Designing a minibinder against an actinomycete anti-sigma factor

The target is an anti-sigma factor from Actinomycetes, or possibly one domain of it. Proteins of this class regulate bacterial transcription by holding sigma factors in check. The site combines an exposed strand edge with a neighbouring helical surface, where hydrophobic side chains lie among acidic ones.

Target sequence: MSDDITGGPDADADETHGTDEIDGVSIELSNDEALVLFEWLAHRDEAGDLPLEDAAEQRVLSDIHAGLEIALEDALSPEYAELLAAARKNVRDAPQ

The 93-residue starting binder: SLDKIKINPSEFDRFSAEEPKEIFKNLGKIFLKYLKKLKKNGKATPEAIKEVFKRYKKRAERLFNRFSSVLEKNGIKFKDLLYFDFLLDFLLQ

The two are predicted to dock like this:
Amino acid sequence: MSDDITGGPDADADETHGTDEIDGVSIELSNDEALVLFEWLAHRDEAGDLPLEDAAEQRVLSDIHAGLEIALEDALSPEYAELLAAARKNVRDAPQ
Amino acid sequence: SLDKIKINPSEFDRFSAEEPKEIFKNLGKIFLKYLKKLKKNGKATPEAIKEVFKRYKKRAERLFNRFSSVLEKNGIKFKDLLYFDFLLDFLLQ
């Protein structure tokens, strides 16, 4: 019965100006770092093999993973494997 | 540098239904962008299309699960956000 006809959004943006940082910490990553972390998180999620000690850890990692999914267009690229390999090389070889 | 990815997951708890709806719209646009790129480059094989679609669907499902509470409270089901299926058929015909 379900169909896949979904209307386009008419939404007005919420007022999130100023980013007051009331209760959050922002993490800033290069595109390469973000891609490496995204793949690692995706792989761990599929394998279910992280030694988590508390549900809070799972929640935090899941939210970081979602944030990266929202931000990273490259995860849908047909060239993803090449982009990931380059990202890993760049991060591994970055000057200390 | 200027190409940094910035995330602040604590913002997610402040979302109404409108921010997730916009996220899904943008995800669909990215999906269509990469399908068009495959076609333009002569690489739009069924296998390549299925792989991009599989990745898109998996990302959409994960994001829906994260925001399911606010979306379902507003009467929005996962199927309501997968509007790209008919666009896929149109684009590839």

All structures and binding outcomes here come from computer predictions, not measurements.

In the starting model, binder Ile5 and Ile7 pair through their backbones with target Leu29 and Ile27. The binder's first helix lays Phe12 against target Asp63, Ala66, Gly67 and Ile70, while its second and third helices cover the surface running on to target Tyr80. Each trial is compared with the template, meaning the best design so far.

Trial 1. Lys4Gly/Ile5Val/Ile30Val/Arg59Ala increases predicted affinity and becomes the template. Binder position 4 now only grazes target Glu28 and Ser30. Val5 keeps the strand pairing and the packing on target Ala34 but gives up Ala71 and Leu72, and Val30 still rests on target Glu73 and Leu76. Binder Arg59 had hydrogen-bonded to the backbone of target Glu69 and Leu72, whereas alanine just packs on Glu69. Elsewhere, binder Leu27 reaches target Leu76 and binder Tyr34 gains a hydrogen bond to target Asp74. Smaller side chains may let the helices settle differently, but no single edit can take the credit.

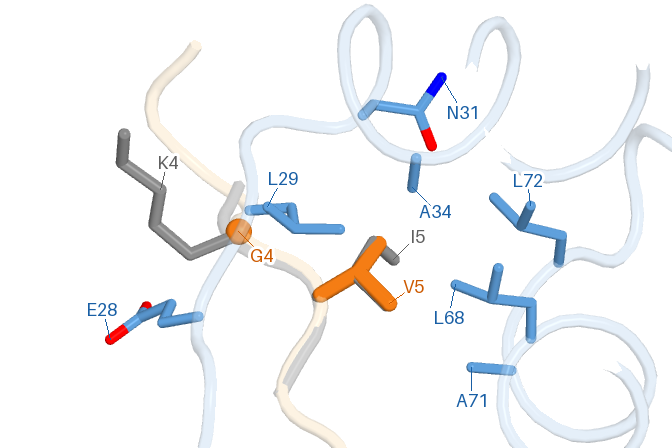
Ile5Val and Lys4Gly near target Glu28, Leu29 and Ala34, with old side chains in gray, new ones in orange and target residues in blue. The close-ups each come from a single predicted structure, whose polar contacts are dashed; the text follows the consensus of the predictions, so the two can differ.

Trial 2. Arg55Ala makes a far poorer predicted binder, and the template stands. In the binder's third helix, Arg55 packs on target Leu76 and Tyr80 and hydrogen-bonds to the backbone of Ala75. Alanine offers neither the long aliphatic stem nor the polar tip, and the variant cannot be placed on the target with confidence. This arginine looks like an anchor.

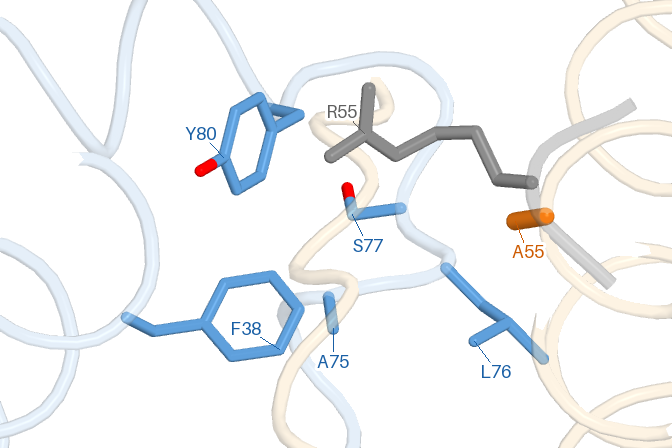
Arg55Ala laid onto the template's pose, beside target Ala75, Leu76 and Tyr80.

Trial 3. Lys33Arg leaves predicted affinity about the same and is not kept. Either side chain forms a salt bridge from the binder's second helix to target Glu73, so the two positive charges seem interchangeable here. The bridge from binder Lys37 to target Glu79 disappears at no evident cost.

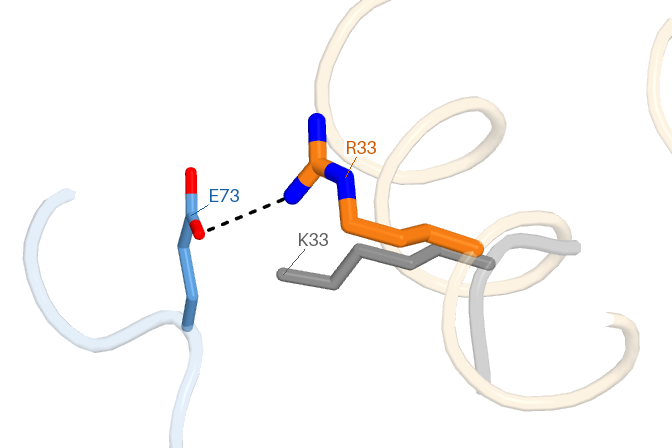
Lys33Arg next to target Glu73.

Trial 4. Asp3Ile/Phe31Leu/Arg62Lys/Arg66Glu underperforms badly in silico and is dropped. No reliable pose emerges. Binder Asp3 and Phe31 had only brushed the target, but Arg62 had bridged to target Asp45 and Glu69 and hydrogen-bonded to His65, and Arg66 had paired with target Asp63. Putting a glutamate opposite that aspartate is a plausible culprit, though the edits are not tested separately.

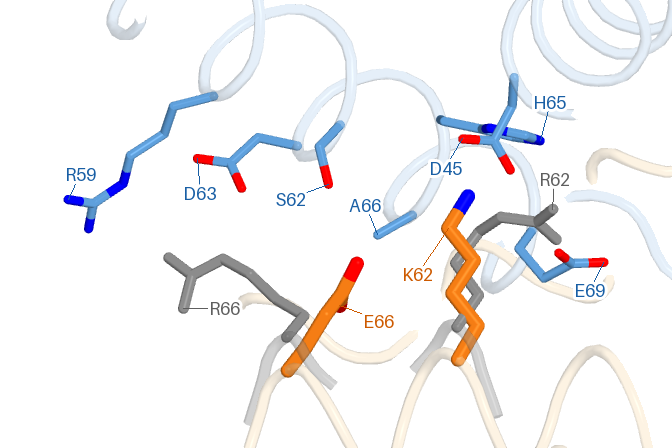
Arg62Lys and Arg66Glu laid onto the template's pose, near target Asp45, Asp63, His65 and Glu69.

Trial 5. With Phe12Leu/Lys25Asp/Tyr34Asn/Asp89Glu, predicted affinity is essentially unchanged, so the template stays. Binder Leu12 retains only target Asp63 from the phenylalanine's patch. Binder Asn34 trades the tyrosine's hydrogen bond to target Asp74 for one to the backbone of Leu76, and still packs on Pro78. Binder positions 25 and 89 have no lasting target contact before or after. The thinner packing is tolerated in this combination, for reasons the contacts do not reveal.

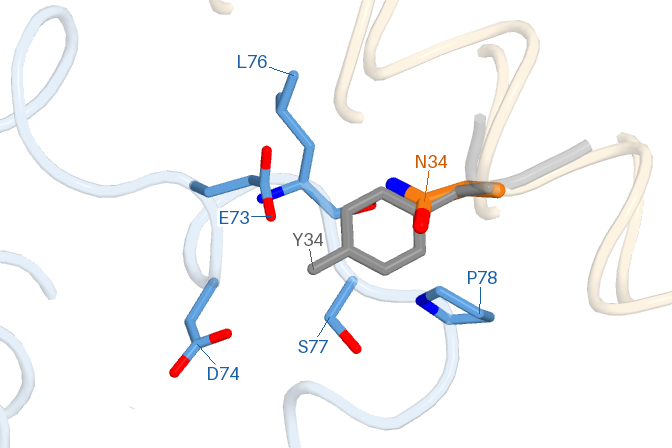
Tyr34Asn beside target Asp74, Leu76 and Pro78.

Trial 6. Ser10Thr/Phe31Trp/Lys37Tyr/Arg62Ile is expected to hurt greatly and is set aside. Binder Thr10 loses the serine's faint contact, while Trp31 packs more fully on target Leu76. Tyr37 swaps a salt bridge to target Glu79 for packing on Pro78, and Ile62 lies on target His65 and Ala66 without the arginine's bridges to Asp45 and Glu69. Binder Ile7 also slips off target Ile64 and Gly67. Exchanging positive charges for greasy groups probably suits this acidic surface poorly, though the blame cannot be divided.

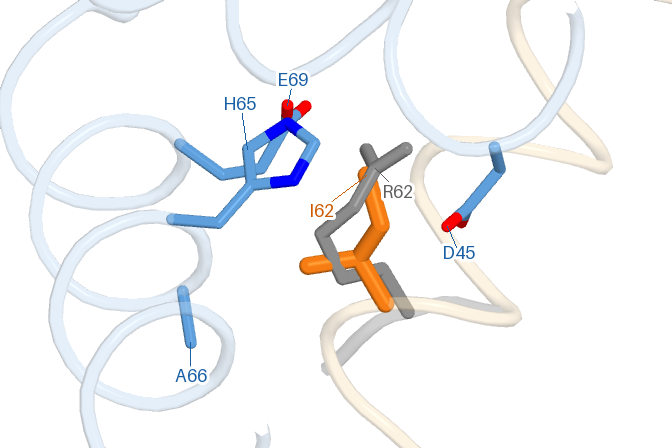
Arg62Ile among target Asp45, His65, Ala66 and Glu69.

Trial 7. Phe67Tyr decreases predicted affinity and is not adopted. Both rings, on the binder's third helix, make only glancing contact with target Ile70, but binder Pro9 loses its packing on target Ile64. The added hydroxyl may be unwelcome in a nonpolar spot and nudge the first helix, although the direct contacts show little difference.

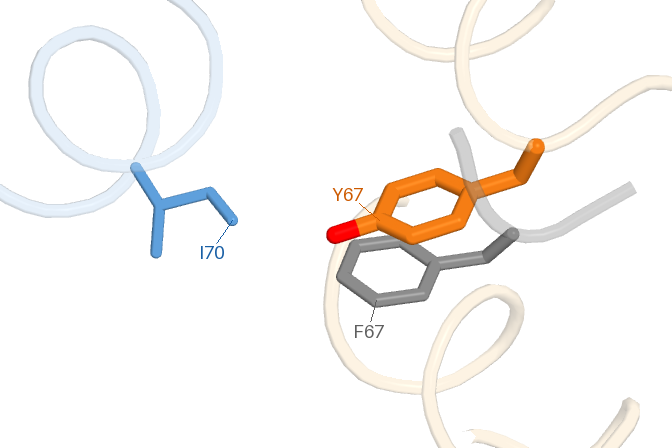
Phe67Tyr near target Ile70.

Trial 8. Phe67Asp yields a much poorer predicted binder and is also left behind. The aspartate has no stable contact with the target. Binder Pro9 comes off target Asp63, and binder Phe12 off target Ala66. Together with the tyrosine result, this suggests that Phe67 helps support the neighbouring interface, with a small charged group more disruptive than a slightly more polar ring.

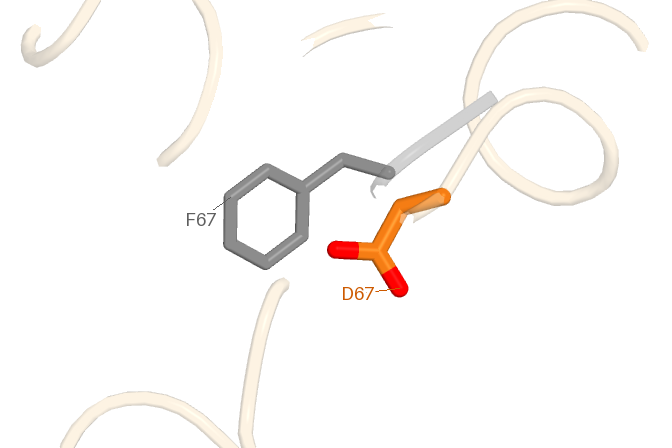
Phe67Asp with the old binder laid onto the new pose, and no target residue close enough to be drawn.

Trial 9. Val52Ala performs on a par with the template in silico and is not carried forward. Binder Val52 packs on target Pro78, which alanine no longer reaches. The hydrogen bonds from binder Tyr34 to target Asp74 and from binder Arg55 to target Ala75 also vanish. That hints that Arg55's value lies in more than this particular bond.

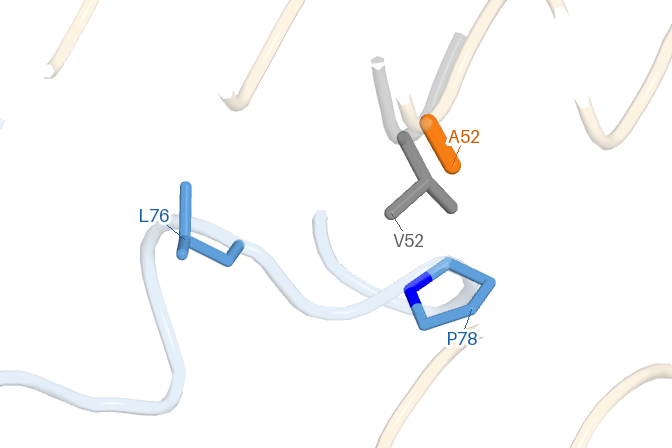
Val52Ala beside target Leu76 and Pro78.

Trial 10. Asn8Ser/Phe12Leu/Arg14Lys/Arg55Ala sharply decreases predicted affinity and is discarded. The model finds no trustworthy arrangement for the pair. In the template, binder Asn8 hydrogen-bonds to target Ser26, Phe12 covers the patch around target Gly67, and Arg14 skims target Glu21 and Ile22. Arg55Ala had the same effect alone, so removing its grip on target Leu76 and Tyr80 could suffice, and we learn little about the other edits.

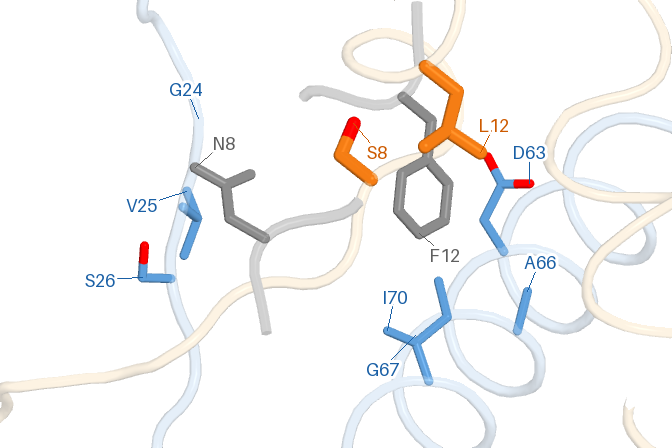
Phe12Leu and Asn8Ser laid onto the template's pose, near target Ser26, Asp63, Gly67 and Ile70.

Trial 11. Ser1Gln/Val5Lys/Arg55Lys/Ala59Arg heavily underperforms the template in silico and is not kept. Binder Lys55 still packs on target Leu76 and bonds to the Ser77 backbone, but misses Tyr80. Restoring binder Arg59 brings back its backbone hydrogen bonds and adds a salt bridge to target Glu69. At the other end, Gln1 loses a marginal contact, Lys5 loses the pairing with target Leu29 and the packing on Ala34, and binder Ile7 unpairs from target Ile27. A charge in a hydrophobic strand position may be what opens the pairing, and the contacts gained elsewhere evidently do not compensate.

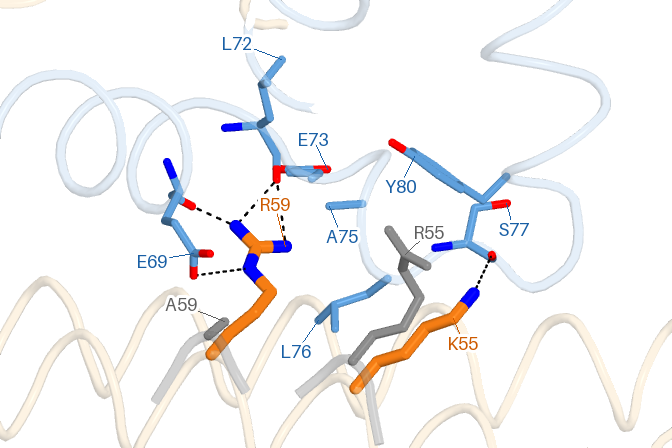
Arg55Lys and Ala59Arg near target Glu69, Leu72, Leu76, Ser77 and Tyr80.

Trial 12. Phe12Val is expected to hurt a great deal, and the template is unchanged. The binder's flat ring lies across target Asp63, Ala66, Gly67 and Ile70, where the small alanine and glycine leave room for it. Valine holds none of these, and binder Asn8 and Pro9 lose their packing on target Ser26 and Ile64. Since leucine was tolerated in trial 5, the ring itself may not be essential. Valine is probably too short, and its branched shape is less suited to a helix.

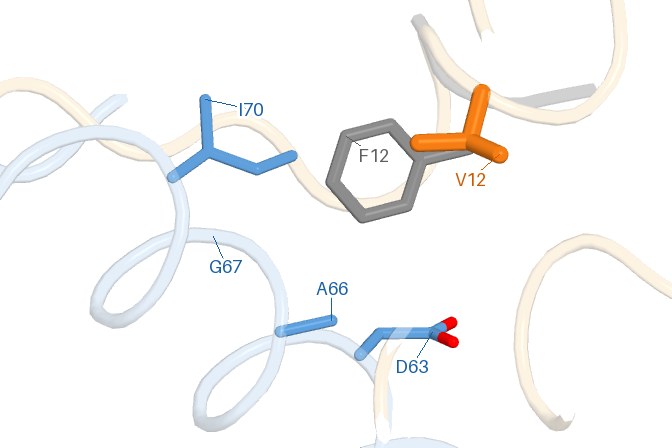
Phe12Val opposite target Asp63, Ala66, Gly67 and Ile70.

Trial 13. Phe31Ala outperforms the template in silico and takes its place. This residue in the binder's second helix only grazes target Leu76, both before and after. Binder Glu51 gains packing on target Pro78, while binder Lys37 loses its bridge to target Glu79 and binder Tyr56 leaves target Leu76. These shifts do not clearly explain the gain. Removing the ring might ease crowding between the binder's helices.

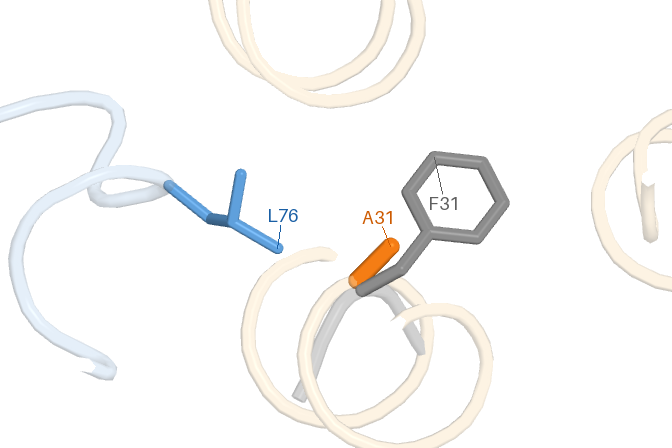
Phe31Ala near target Leu76.

Trial 14. Leu38Lys is neither a better nor a poorer predicted binder, and Leu38 stays. The lysine's stem preserves the binder's packing on target Pro78, and its tip adds a salt bridge to Glu79. A bridge at the rim probably earns little because water competes for both charges.

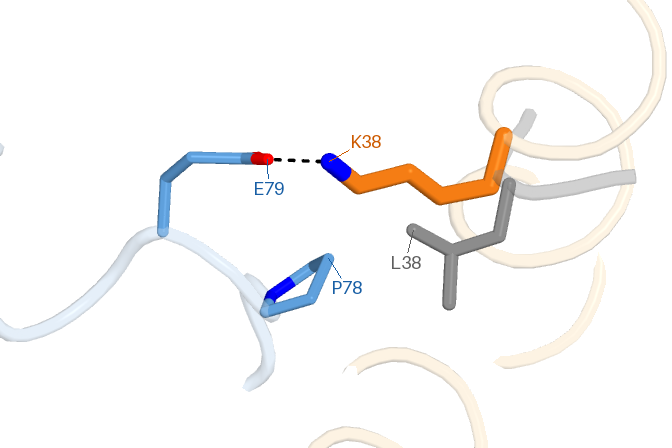
Leu38Lys beside target Pro78 and Glu79.

Trial 15. Under Asn8Leu/Glu11Lys/Phe12Trp/Ile23Gln, predicted affinity decreases steeply, and the variant is dropped. The binder shifts on the target. Leu8 cannot make the asparagine's hydrogen bond to target Ser26, Lys11 loses a light touch on target Ile22, and Trp12 leaves the phenylalanine's patch. Gln23 still packs on target Ile70, but binder Val5 unpairs from target Leu29. Tryptophan may be too bulky here, though any of the edits could contribute.

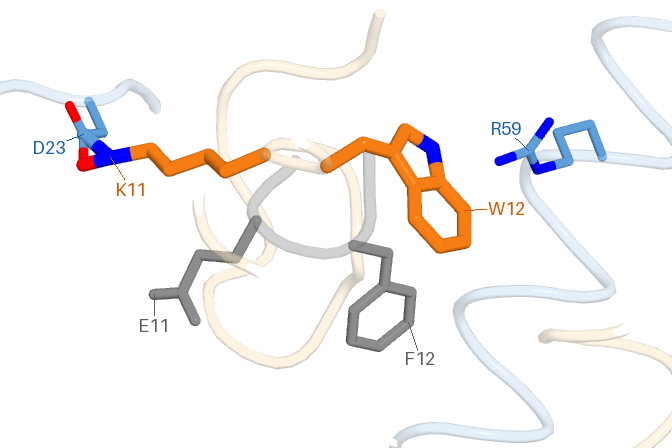
Phe12Trp and Glu11Lys near target Asp23 and Arg59, with the old binder laid onto the new pose.

Trial 16. Pro9Ala/Phe12Arg/Leu63Tyr/Phe67Ser gives a far poorer predicted binder and is not retained. Binder Ala9 loses target Ile64 and hardly reaches Asp63, while Arg12 and Ser67 make no lasting target contact. Binder Tyr63 keeps target Ile70 but not the leucine's contacts with Ala66 and Glu69. Polar replacements for both phenylalanines likely dismantle the hydrophobic cluster around target Ile70, in line with the single edits at those positions.

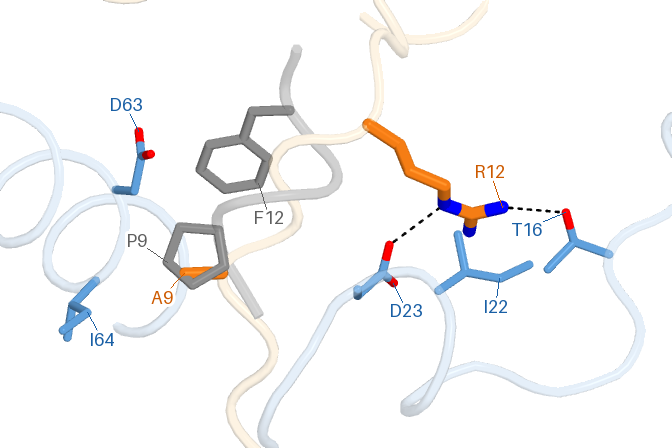
Phe12Arg and Pro9Ala near target Ile22, Asp63 and Ile64, with the old binder laid onto the new pose.

Trial 17. Ile49Val is expected to make no real difference and is not taken up. Neither side chain, in the binder's third helix, has a persistent contact with the target, so trimming a methyl group leaves the interface much as it was.

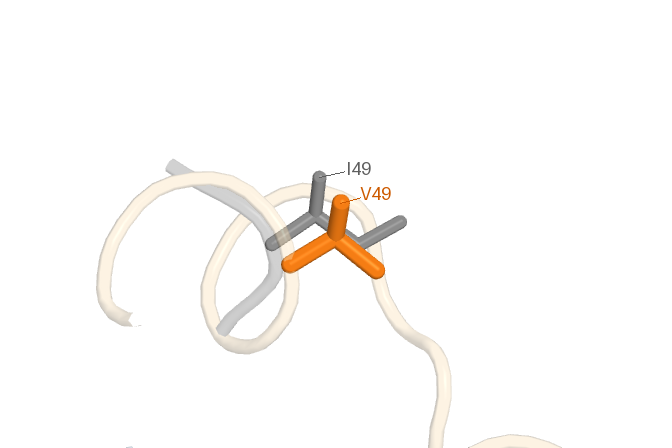
Ile49Val, with no target residue close enough to be drawn.

The best design is the one from trial 13, carrying Lys4Gly/Ile5Val/Ile30Val/Phe31Ala/Arg59Ala. It is a far better predicted binder than the start, and its interface is modelled with confidence.

Final sequence: SLDGVKINPSEFDRFSAEEPKEIFKNLGKVALKYLKKLKKNGKATPEAIKEVFKRYKKAAERLFNRFSSVLEKNGIKFKDLLYFDFLLDFLLQ

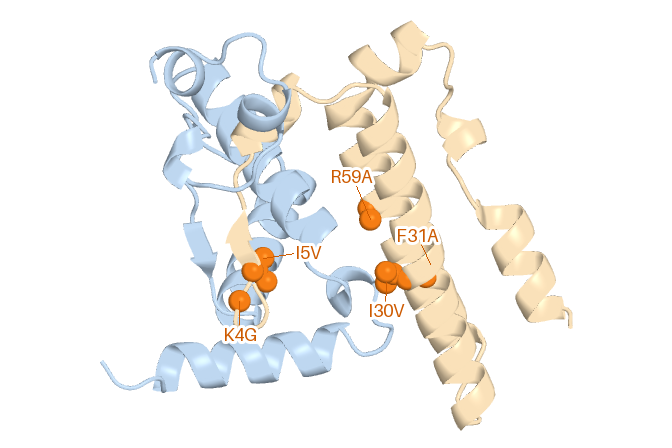
The final complex, with the target in pale blue, the binder in pale orange and side chains that differ from the start as orange spheres.

For this target, the predictions favor an intact strand pairing with target Ile27 and Leu29, made by hydrophobic residues such as binder Val5 and Ile7. On the target's helical patch around Gly67 and Ile70, they favor phenylalanine at binder position 12, with Phe67 nearby and Pro9 and Leu63 completing the packing. Valine at 12 and tyrosine or aspartate at 67 are best avoided. At the far end, they favor the long side chain of binder Arg55 against target Leu76 and Tyr80.

Binder Arg62 and Arg66 complement target Glu69 and Asp63 and seem worth keeping, although they were changed only in combinations. The same caveat applies to avoiding lysine at binder position 5. Lysine or arginine serves at binder position 33, and an extra salt bridge to target Glu79 brings no predicted benefit. Finally, the predictions favor less bulk in places: alanine at binder position 31 and, as a group, smaller residues at 4, 5, 30 and 59.